User: Which surface does this nanobody cover on the WYL domain-containing protein from Lachnospiraceae?

Target: MGNTINLGRMISCEKYNGTLSLEKDNLLRPRKVIFELVDKRNALERVLLHFAHFEKHVKKLDDLHYLITIFYDKEDETEMLIRILSFGPMIKVTAPKHFVGLIKKRLIEQKSCGL

Starting nanobody: QVQLVESGGGLVQAGDSLRLACAASGISISDYNMGWFRQAPGKEREYIARIYAVSGPTYYADSVKGRYTISRDNAKNTAYLQMNSLKPEDTANYYCAAAGEDEPVTPDNPPLYWGQGTQVTVSS

The two are predicted to dock like this:
């Protein structure tokens, strides 16, 4: 449904050489999540489709692995978490610390519910 | 100014262990992916280990898997490479490397910062 967006080499370096007003802009900047993806069962294509309307950077690690950054608005964070979790073992969130914490918290709560 | 300074190299016997340290200044390694490379005389530089900023180790070269362990201590702003069961073929200059958390440390994606290297020599 969405188009694949390939903005990987340009996005953050070009937009930002601001002044002290950047502190206010930094409070309004989108959040990001960074994860490693193993491209089995077309996982790369599925990730690009599921996040088609998000700004993202894709960097190849090797034949099967990619490091992907997705930028999102704070209001979408729960949806981001749910979508990322839906990929199961294909995705390992590596940054930022806040998002890794959200993943761990959700997984602990699911384990408790399974009892 | 960012610096990565390796230490802990030296001359050891086959079978020995060494622990390399990579002390950083000018950055907080808690925000960086870290890696180790090595280069033996007359050979191309070999990528040997990676650890993500928040996650644990994610890569070891087959030549060192099971013998080497990459780690970090963010409080000391230092990355480590524990090298066990050393062999003469592990003789090389060892380099620490750092990249932003959105950049992998890989042979094809040059890291943002490099150390100057520390020599490890393993005699028979």
């Amino acid at each position: 449904m969405g188009n694949t967006i390939n903005l990987g080499r340009m996005i953050s370096c070009e937009k930002y050489n601001g002044t002290l007003s950047l502190e206010k802009d930094n409070l309004l900047r989108p959040r990001k999540v960074i994860f490693e993806l193993v491209d089995k069962r077309n996982a790369l294509e599925r990730v690009l489709l599921h996040f088609a309307h998000f700004e993202k950077h894709v960097k190849k690690l090797d034949d099967l692995h990619y490091l992907i950054t997705i930028f999102y608005d704070k209001e979408d964070e729960t949806e981001m978490l749910i979508r990322i979790l839906s990929f199961g073992p294909m995705i390992k969130v590596t940054a930022p610390k806040h998002f890794v914490g959200l993943i761990k918290k959700r997984l602990i709560e699911q384990k408790s519910c399974g009892l | 100014q960012v610096q990565l300074v390796e230490s802990g190299g030296g001359l050891v016997q086959a079978g020995d262990s060494l622990r390399l340290a990579c002390a950083a200044s000018g950055i907080s390694i808690s925000d960086y992916n870290m890696g180790w490379f090595r280069q033996a005389p007359g050979k191309e530089r070999e990528y040997i280990a990676r650890i993500y900023a928040v996650s644990g180790p994610t890569y070891y070269a087959d030549s060192v898997k099971g013998r080497y362990t990459i780690s970090r201590d963010n409080a000391k702003n230092t990355a480590y490479l524990q090298m066990n069961s050393l062999k003469p073929e592990d003789t090389a200059n060892y380099y620490c490397a750092a990249a932003g958390e959105d950049e992998p440390v890989t042979p094809d994606n040059p890291p943002l910062y490099w150390g100057q290297g520390t020599q490890v020599t393993v005699s028979s």

Reply: It covers mainly strands and adjoining loops, where target Ile34, Leu61 and Leu67 lie among charged Glu36, Lys59 and Lys92. Every structure and binding effect here is computed, not measured. Numbering is sequential along each chain, not an antibody scheme.

User: What does Tyr52→Arg + Gly56→Leu + Thr58→Ala do in the binder's CDR2?

Reply: Tyr52 hydrogen-bonds to target Glu36 and rests against Leu67 and Thr94; the other two only graze the target. The predicted effect is negative. No reliable pose emerges, possibly because the aromatic ring is lost.

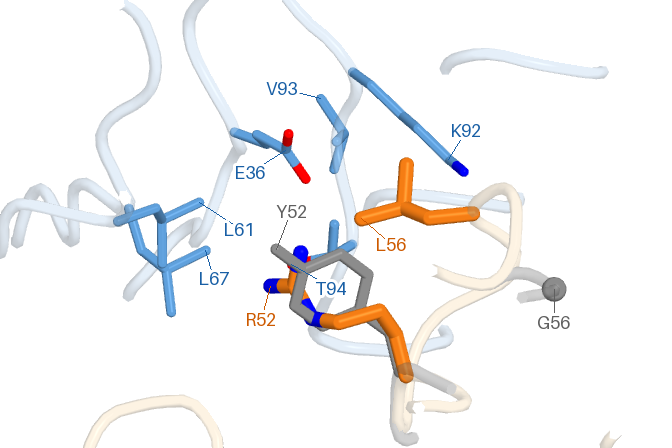
Tyr52→Arg + Gly56→Leu overlaid on the earlier pose near target Glu36 and Lys92, with old side chains gray, new ones orange and target residues blue. Here and below, any dashes link polar atoms that lie close in one sampled model; the text counts only contacts that most of the models share.

User: And Arg50→Trp + Asp102→Gln + Pro104→Arg?

Reply: CDR2's Arg50 brushes target Glu36 and Leu61. In CDR3, Asp102 makes a backbone hydrogen bond to target Lys59, while Pro104 lies against target Lys59, Leu61 and Leu67. This variant is a poorer predicted binder. Its placement is uncertain, but arginine may suit neither the leucines nor the lysine.

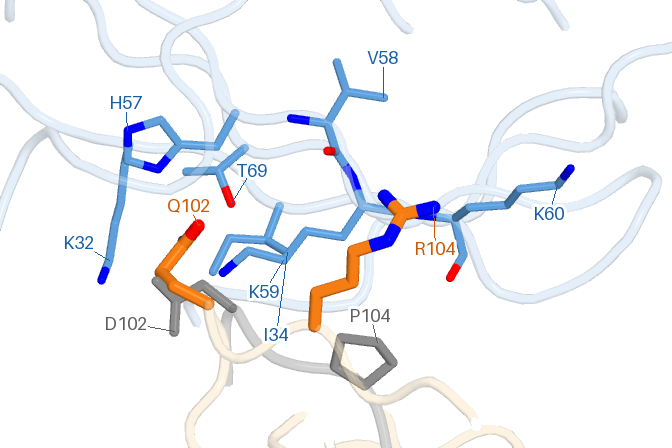
Pro104→Arg + Asp102→Gln on the earlier pose, near target Ile34 and Lys59.

User: What about Arg50→Asn + Thr58→Gly + Asp102→Glu?

Reply: Of these, only Asp102 has a firm contact, with target Lys59. The set is predicted to be tolerated, and the starting design remains the current lead. The pose shifts and Glu102 forms a salt bridge with target Lys32. Gains seem to be offset by losses, including binder Glu101's packing against target Ile34 and Ala95.

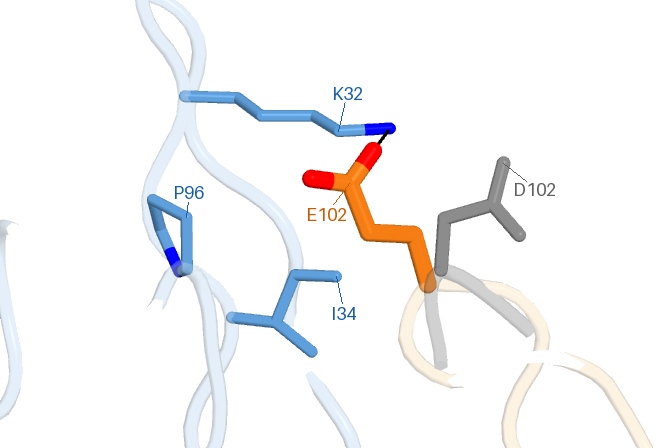
Asp102→Glu near target Lys32, with the old binder overlaid on the new pose.

User: Tyr52→His + Asp102→Thr?

Reply: The original residues hydrogen-bond to target Glu36 and Lys59, respectively. The variant comes out behind in the prediction, without a dependable pose. Histidine may be too short to replace tyrosine, though its effect is not isolated.

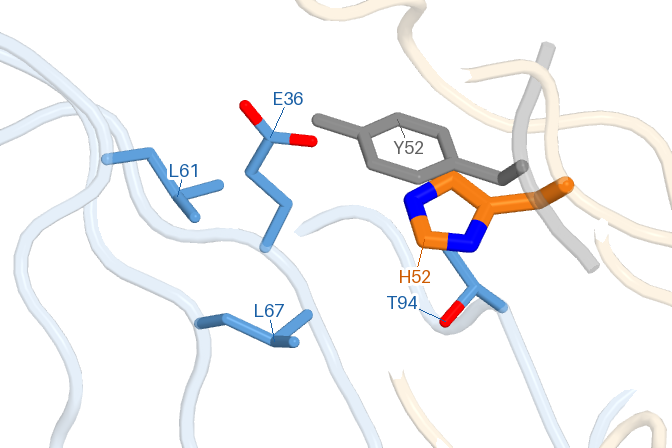
Tyr52→His near target Glu36, Leu67 and Thr94.

User: How does Tyr52→Val + Val54→Thr + Thr58→Asn fare?

Reply: Alongside Tyr52's bond to target Glu36, Val54 sits against target Lys97 and Val100, and Thr58 skims the surface. The substitutions are predicted to be damaging. The binder has no clear placement; losing the ring and making a nonpolar contact polar could both matter.

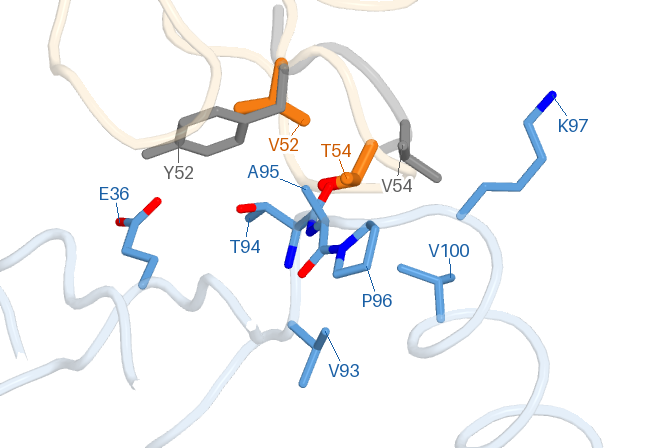
Tyr52→Val + Val54→Thr on the earlier pose, near target Glu36, Lys97 and Val100.

User: Arg50→Asp + Asp102→Gly + Thr106→Val?

Reply: Arg50 lies near target Glu36, Asp102 bonds to target Lys59, and CDR3's Thr106 touches target Leu61. The predicted effect is negative, and the pose is unresolved. An acid near Glu36 or a more flexible CDR3 might be responsible.

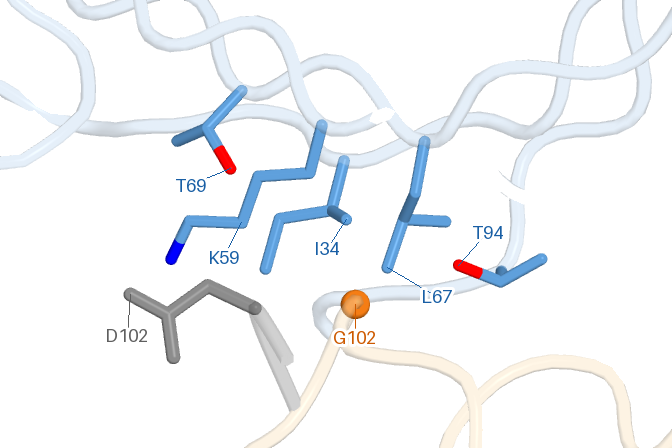
Asp102→Gly on the earlier pose, near target Ile34 and Lys59.

User: And Tyr52→Gly + Val54→Tyr + Glu101→Met?

Reply: Tyr52 and Val54 cover the target from Glu36 to Val100, while CDR3's Glu101 meets target Ile34 and Ala95. The result is a poorer predicted binder. No trustworthy pose explains it, although removing the ring could leave a gap.

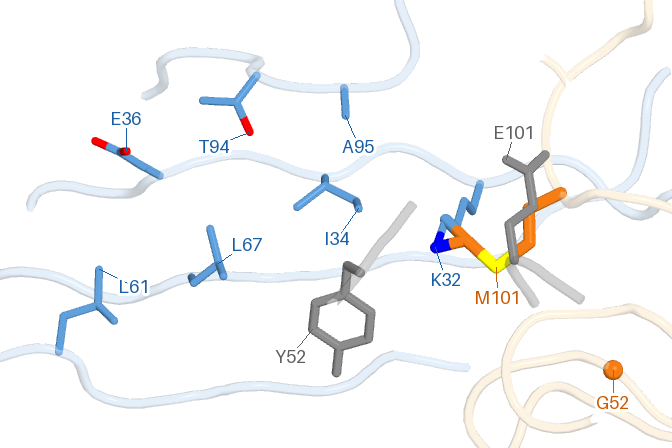
Glu101→Met + Tyr52→Gly near target Ile34, Glu36 and Ala95.

User: Ser28→Thr + Glu103→Asp?

Reply: Ser28 in CDR1 has no lasting contact; Glu103 in CDR3 forms a salt bridge with target Lys59. The predicted effect is neutral, so the current lead stays. Thr28 remains unengaged and the shorter Asp103 only grazes target Lys59 and Leu67, suggesting the bridge is dispensable here.

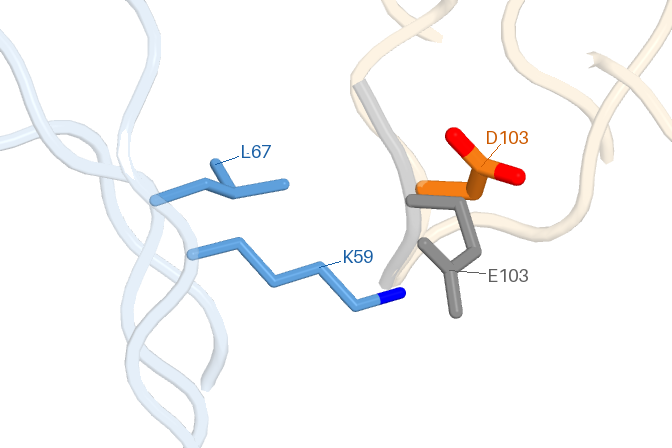
Glu103→Asp near target Lys59 and Leu67.

User: What of Thr58→Arg + Glu103→Tyr + Pro104→Gln?

Reply: Thr58 brushes target Glu36 and Lys92, Glu103 pairs with target Lys59, and Pro104 covers target Leu61 and Leu67. In the prediction, this variant comes out behind. Its pose is uncertain, but added net positive charge near lysines and a polar group on leucines are plausible costs.

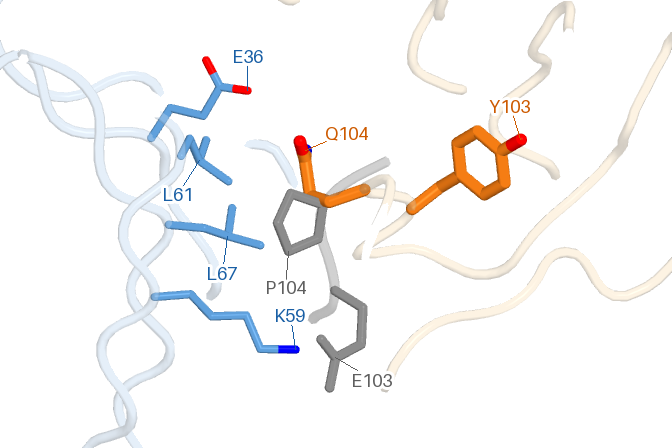
Pro104→Gln + Glu103→Tyr near target Lys59, Leu61 and Leu67.

User: Pro57→Asp + Pro107→Lys?

Reply: CDR2's Pro57 lightly touches target Lys92, and CDR3's Pro107 has no stable contact. The modelled interface improves greatly, making this the current lead. Neither new residue makes a firm contact, but binder Ser55 moves its hydrogen bonding from target Val93 to Thr94, and binder Tyr59 bonds to target Asp62. Removing one or both prolines may let the loops settle.

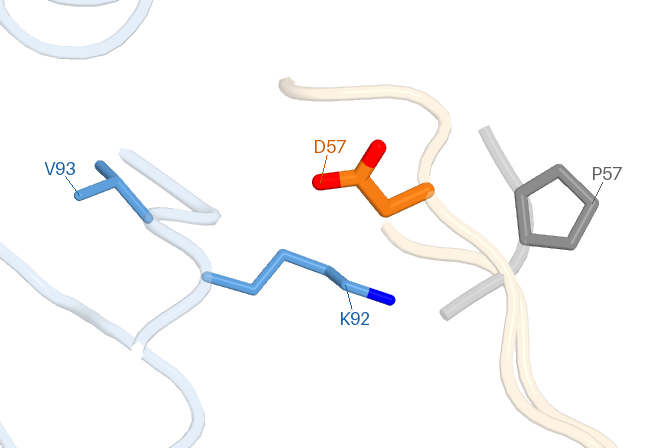
Pro57→Asp near target Lys92 and Val93, with the old binder overlaid on the new pose.

User: From there, Glu103→Asp + Thr106→Ser + Asp108→Asn?

Reply: Glu103 pairs with target Lys59, Thr106 touches target Leu61, and CDR3's Asp108 has no steady partner. The predicted effect is positive, and all three substitutions carry forward. Asp103 keeps the salt bridge, while Ser106 and Asn108 both lie against target Leu61 and hydrogen-bond to its backbone. That closer hold on the target loop probably helps.

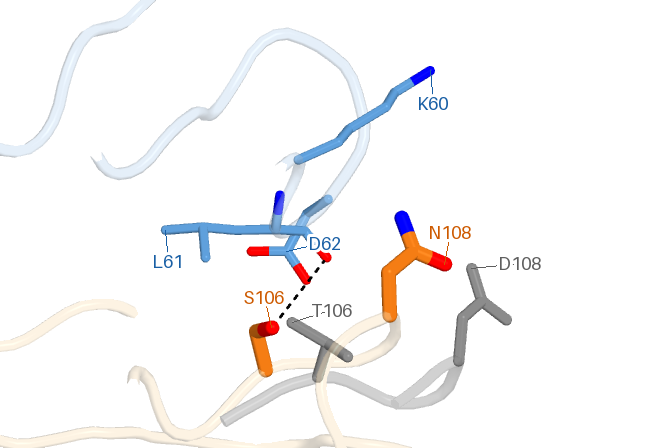
Thr106→Ser + Asp108→Asn near target Lys60, Leu61 and Asp62.

User: Asp57→Tyr + Pro104→Val + Asn108→Asp?

Reply: Asp57 skims target Lys92 and Val93, Pro104 covers both target leucines, and Asn108 bonds to target Leu61. This set is predicted to be advantageous and becomes the current lead. Tyr57 lies against target Lys92, Val104 keeps the leucine contacts, and Asp108 retains the backbone-to-backbone bond despite approaching the like-charged target Asp63. Binder Glu101 takes over from Asp102 in pairing with target Lys32. Added packing may explain the gain.

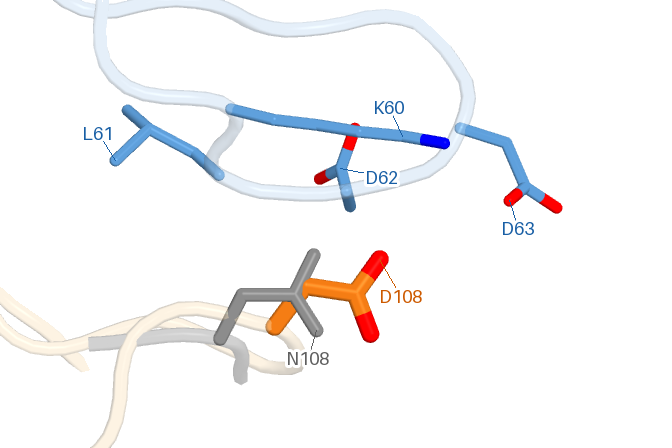
Asn108→Asp near target Leu61, Asp62 and Asp63.

User: How about Tyr59→Trp + Asp103→Trp?

Reply: CDR2's Tyr59 rests on target Glu36, and Asp103 pairs with target Lys59. The modelled interface deteriorates sharply. Trp59 makes only glancing contacts, and Trp103 touches the lysine but cannot form a salt bridge. Bulk seems a poor exchange for fit and complementary charge.

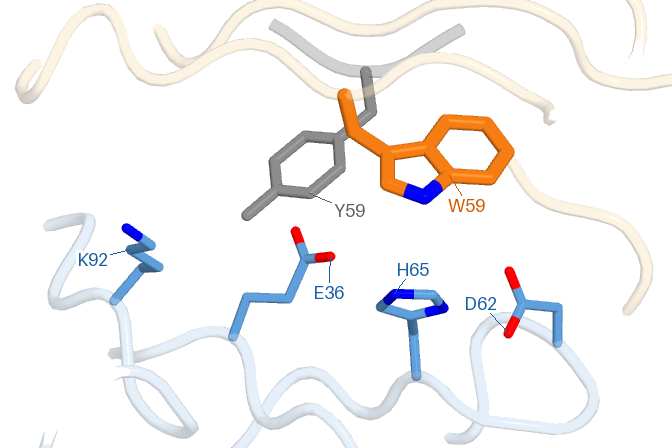
Tyr59→Trp near target Glu36, Asp62 and His65.

User: Val104→Pro + Ser106→Thr?

Reply: Val104 covers target Leu61 and Leu67, and Ser106 bonds to that Leu61's backbone. Restoring the starting residues gives a poorer predicted binder than the current lead. Pro104 still meets both leucines, but Thr106 disengages and binder Lys107 loses its backbone bond to target Leu61. The loop probably fits less closely.

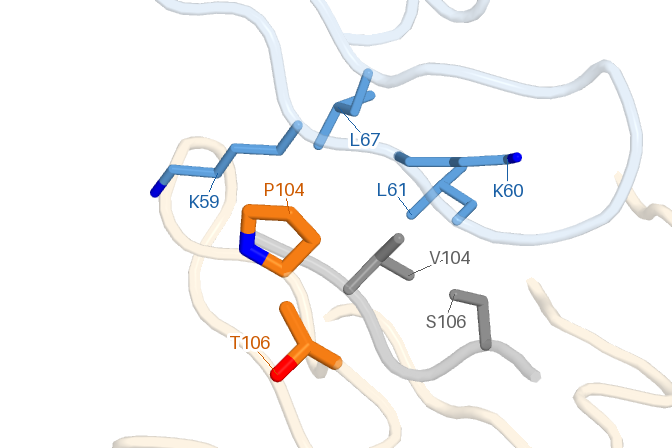
Val104→Pro + Ser106→Thr near target Lys59, Leu61 and Leu67.

User: Tyr57→Asn + Lys107→Asp + Asn109→Asp?

Reply: Tyr57 leans on target Lys92, while Lys107 and Asn109 in CDR3 engage target Leu61. The predicted effect is strongly negative. Asp109 gains a salt bridge with target Lys59, but Asn57 scarcely reaches the surface, and binder Asp107 and Ser106 let go of target Leu61. One charge pair apparently cannot repay those losses.

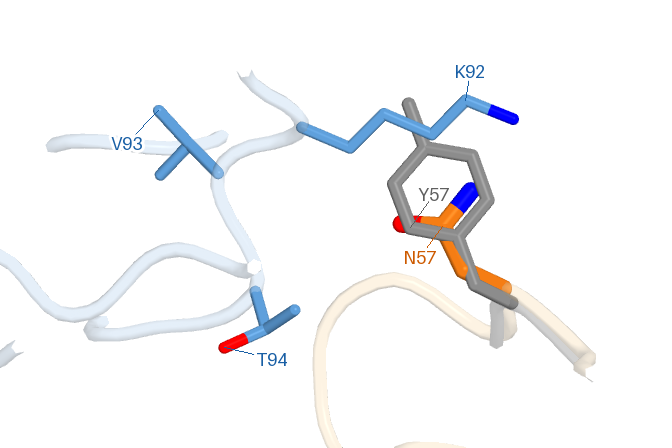
Tyr57→Asn near target Lys92, Val93 and Thr94.

User: And Tyr52→Phe + Tyr57→Phe + Asp108→Gly?

Reply: Tyr52 bonds to target Glu36, Tyr57 touches target Lys92, and Asp108 holds target Leu61 and Asp62. The variant comes out far behind in the prediction. Both phenylalanines keep their packing, but the Glu36 hydrogen bond disappears, as do the bonds from binder positions 106 to 108 to target Leu61. Either loss could be responsible.

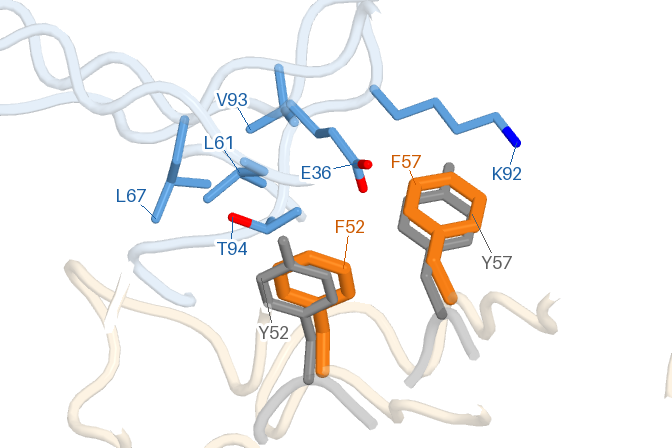
Tyr52→Phe + Tyr57→Phe near target Glu36, Leu67 and Lys92.

User: Which design is best overall?

Reply: The current lead, a far better predicted binder than the start, with a confidently modelled interface. It carries Pro57→Tyr + Glu103→Asp + Pro104→Val + Thr106→Ser + Pro107→Lys.

Final nanobody: QVQLVESGGGLVQAGDSLRLACAASGISISDYNMGWFRQAPGKEREYIARIYAVSGYTYYADSVKGRYTISRDNAKNTAYLQMNSLKPEDTANYYCAAAGEDDVVSKDNPPLYWGQGTQVTVSS

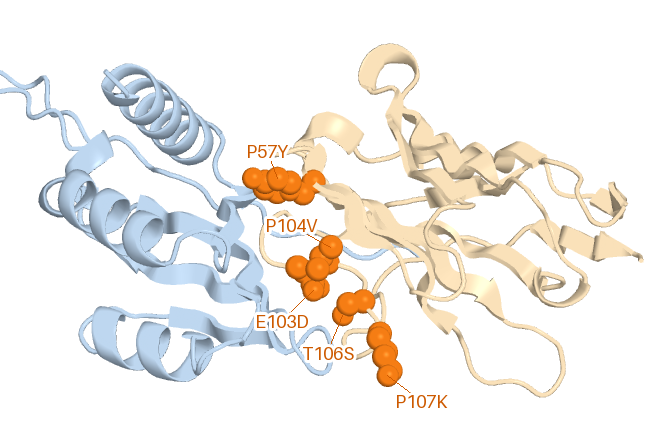
The final complex, with the target pale blue, the binder pale orange and side chains that differ from the start as orange spheres.

User: What does this target want from a binder?

Reply: In CDR2, the predictions favor Tyr52, with its ring on target Leu67 and Thr94 and a hydrogen bond to target Glu36, which also pairs with binder Arg50. Around it, they favor a small nonpolar Val54 by target Val100, and tyrosines at 57 and 59 against target Lys92 and Glu36.

In CDR3, they favor acids at 101 and 103 facing target Lys32 and Lys59, a compact nonpolar residue at 104 on the leucines, and a small Ser106 beginning a stretch that hydrogen-bonds to target Leu61's backbone.

They disfavor variants that replace Tyr52, put aromatics at 103 or long polar side chains at 104, or loosen positions 106 to 108. Because the substitutions come in groups, each preference at a single position remains an inference.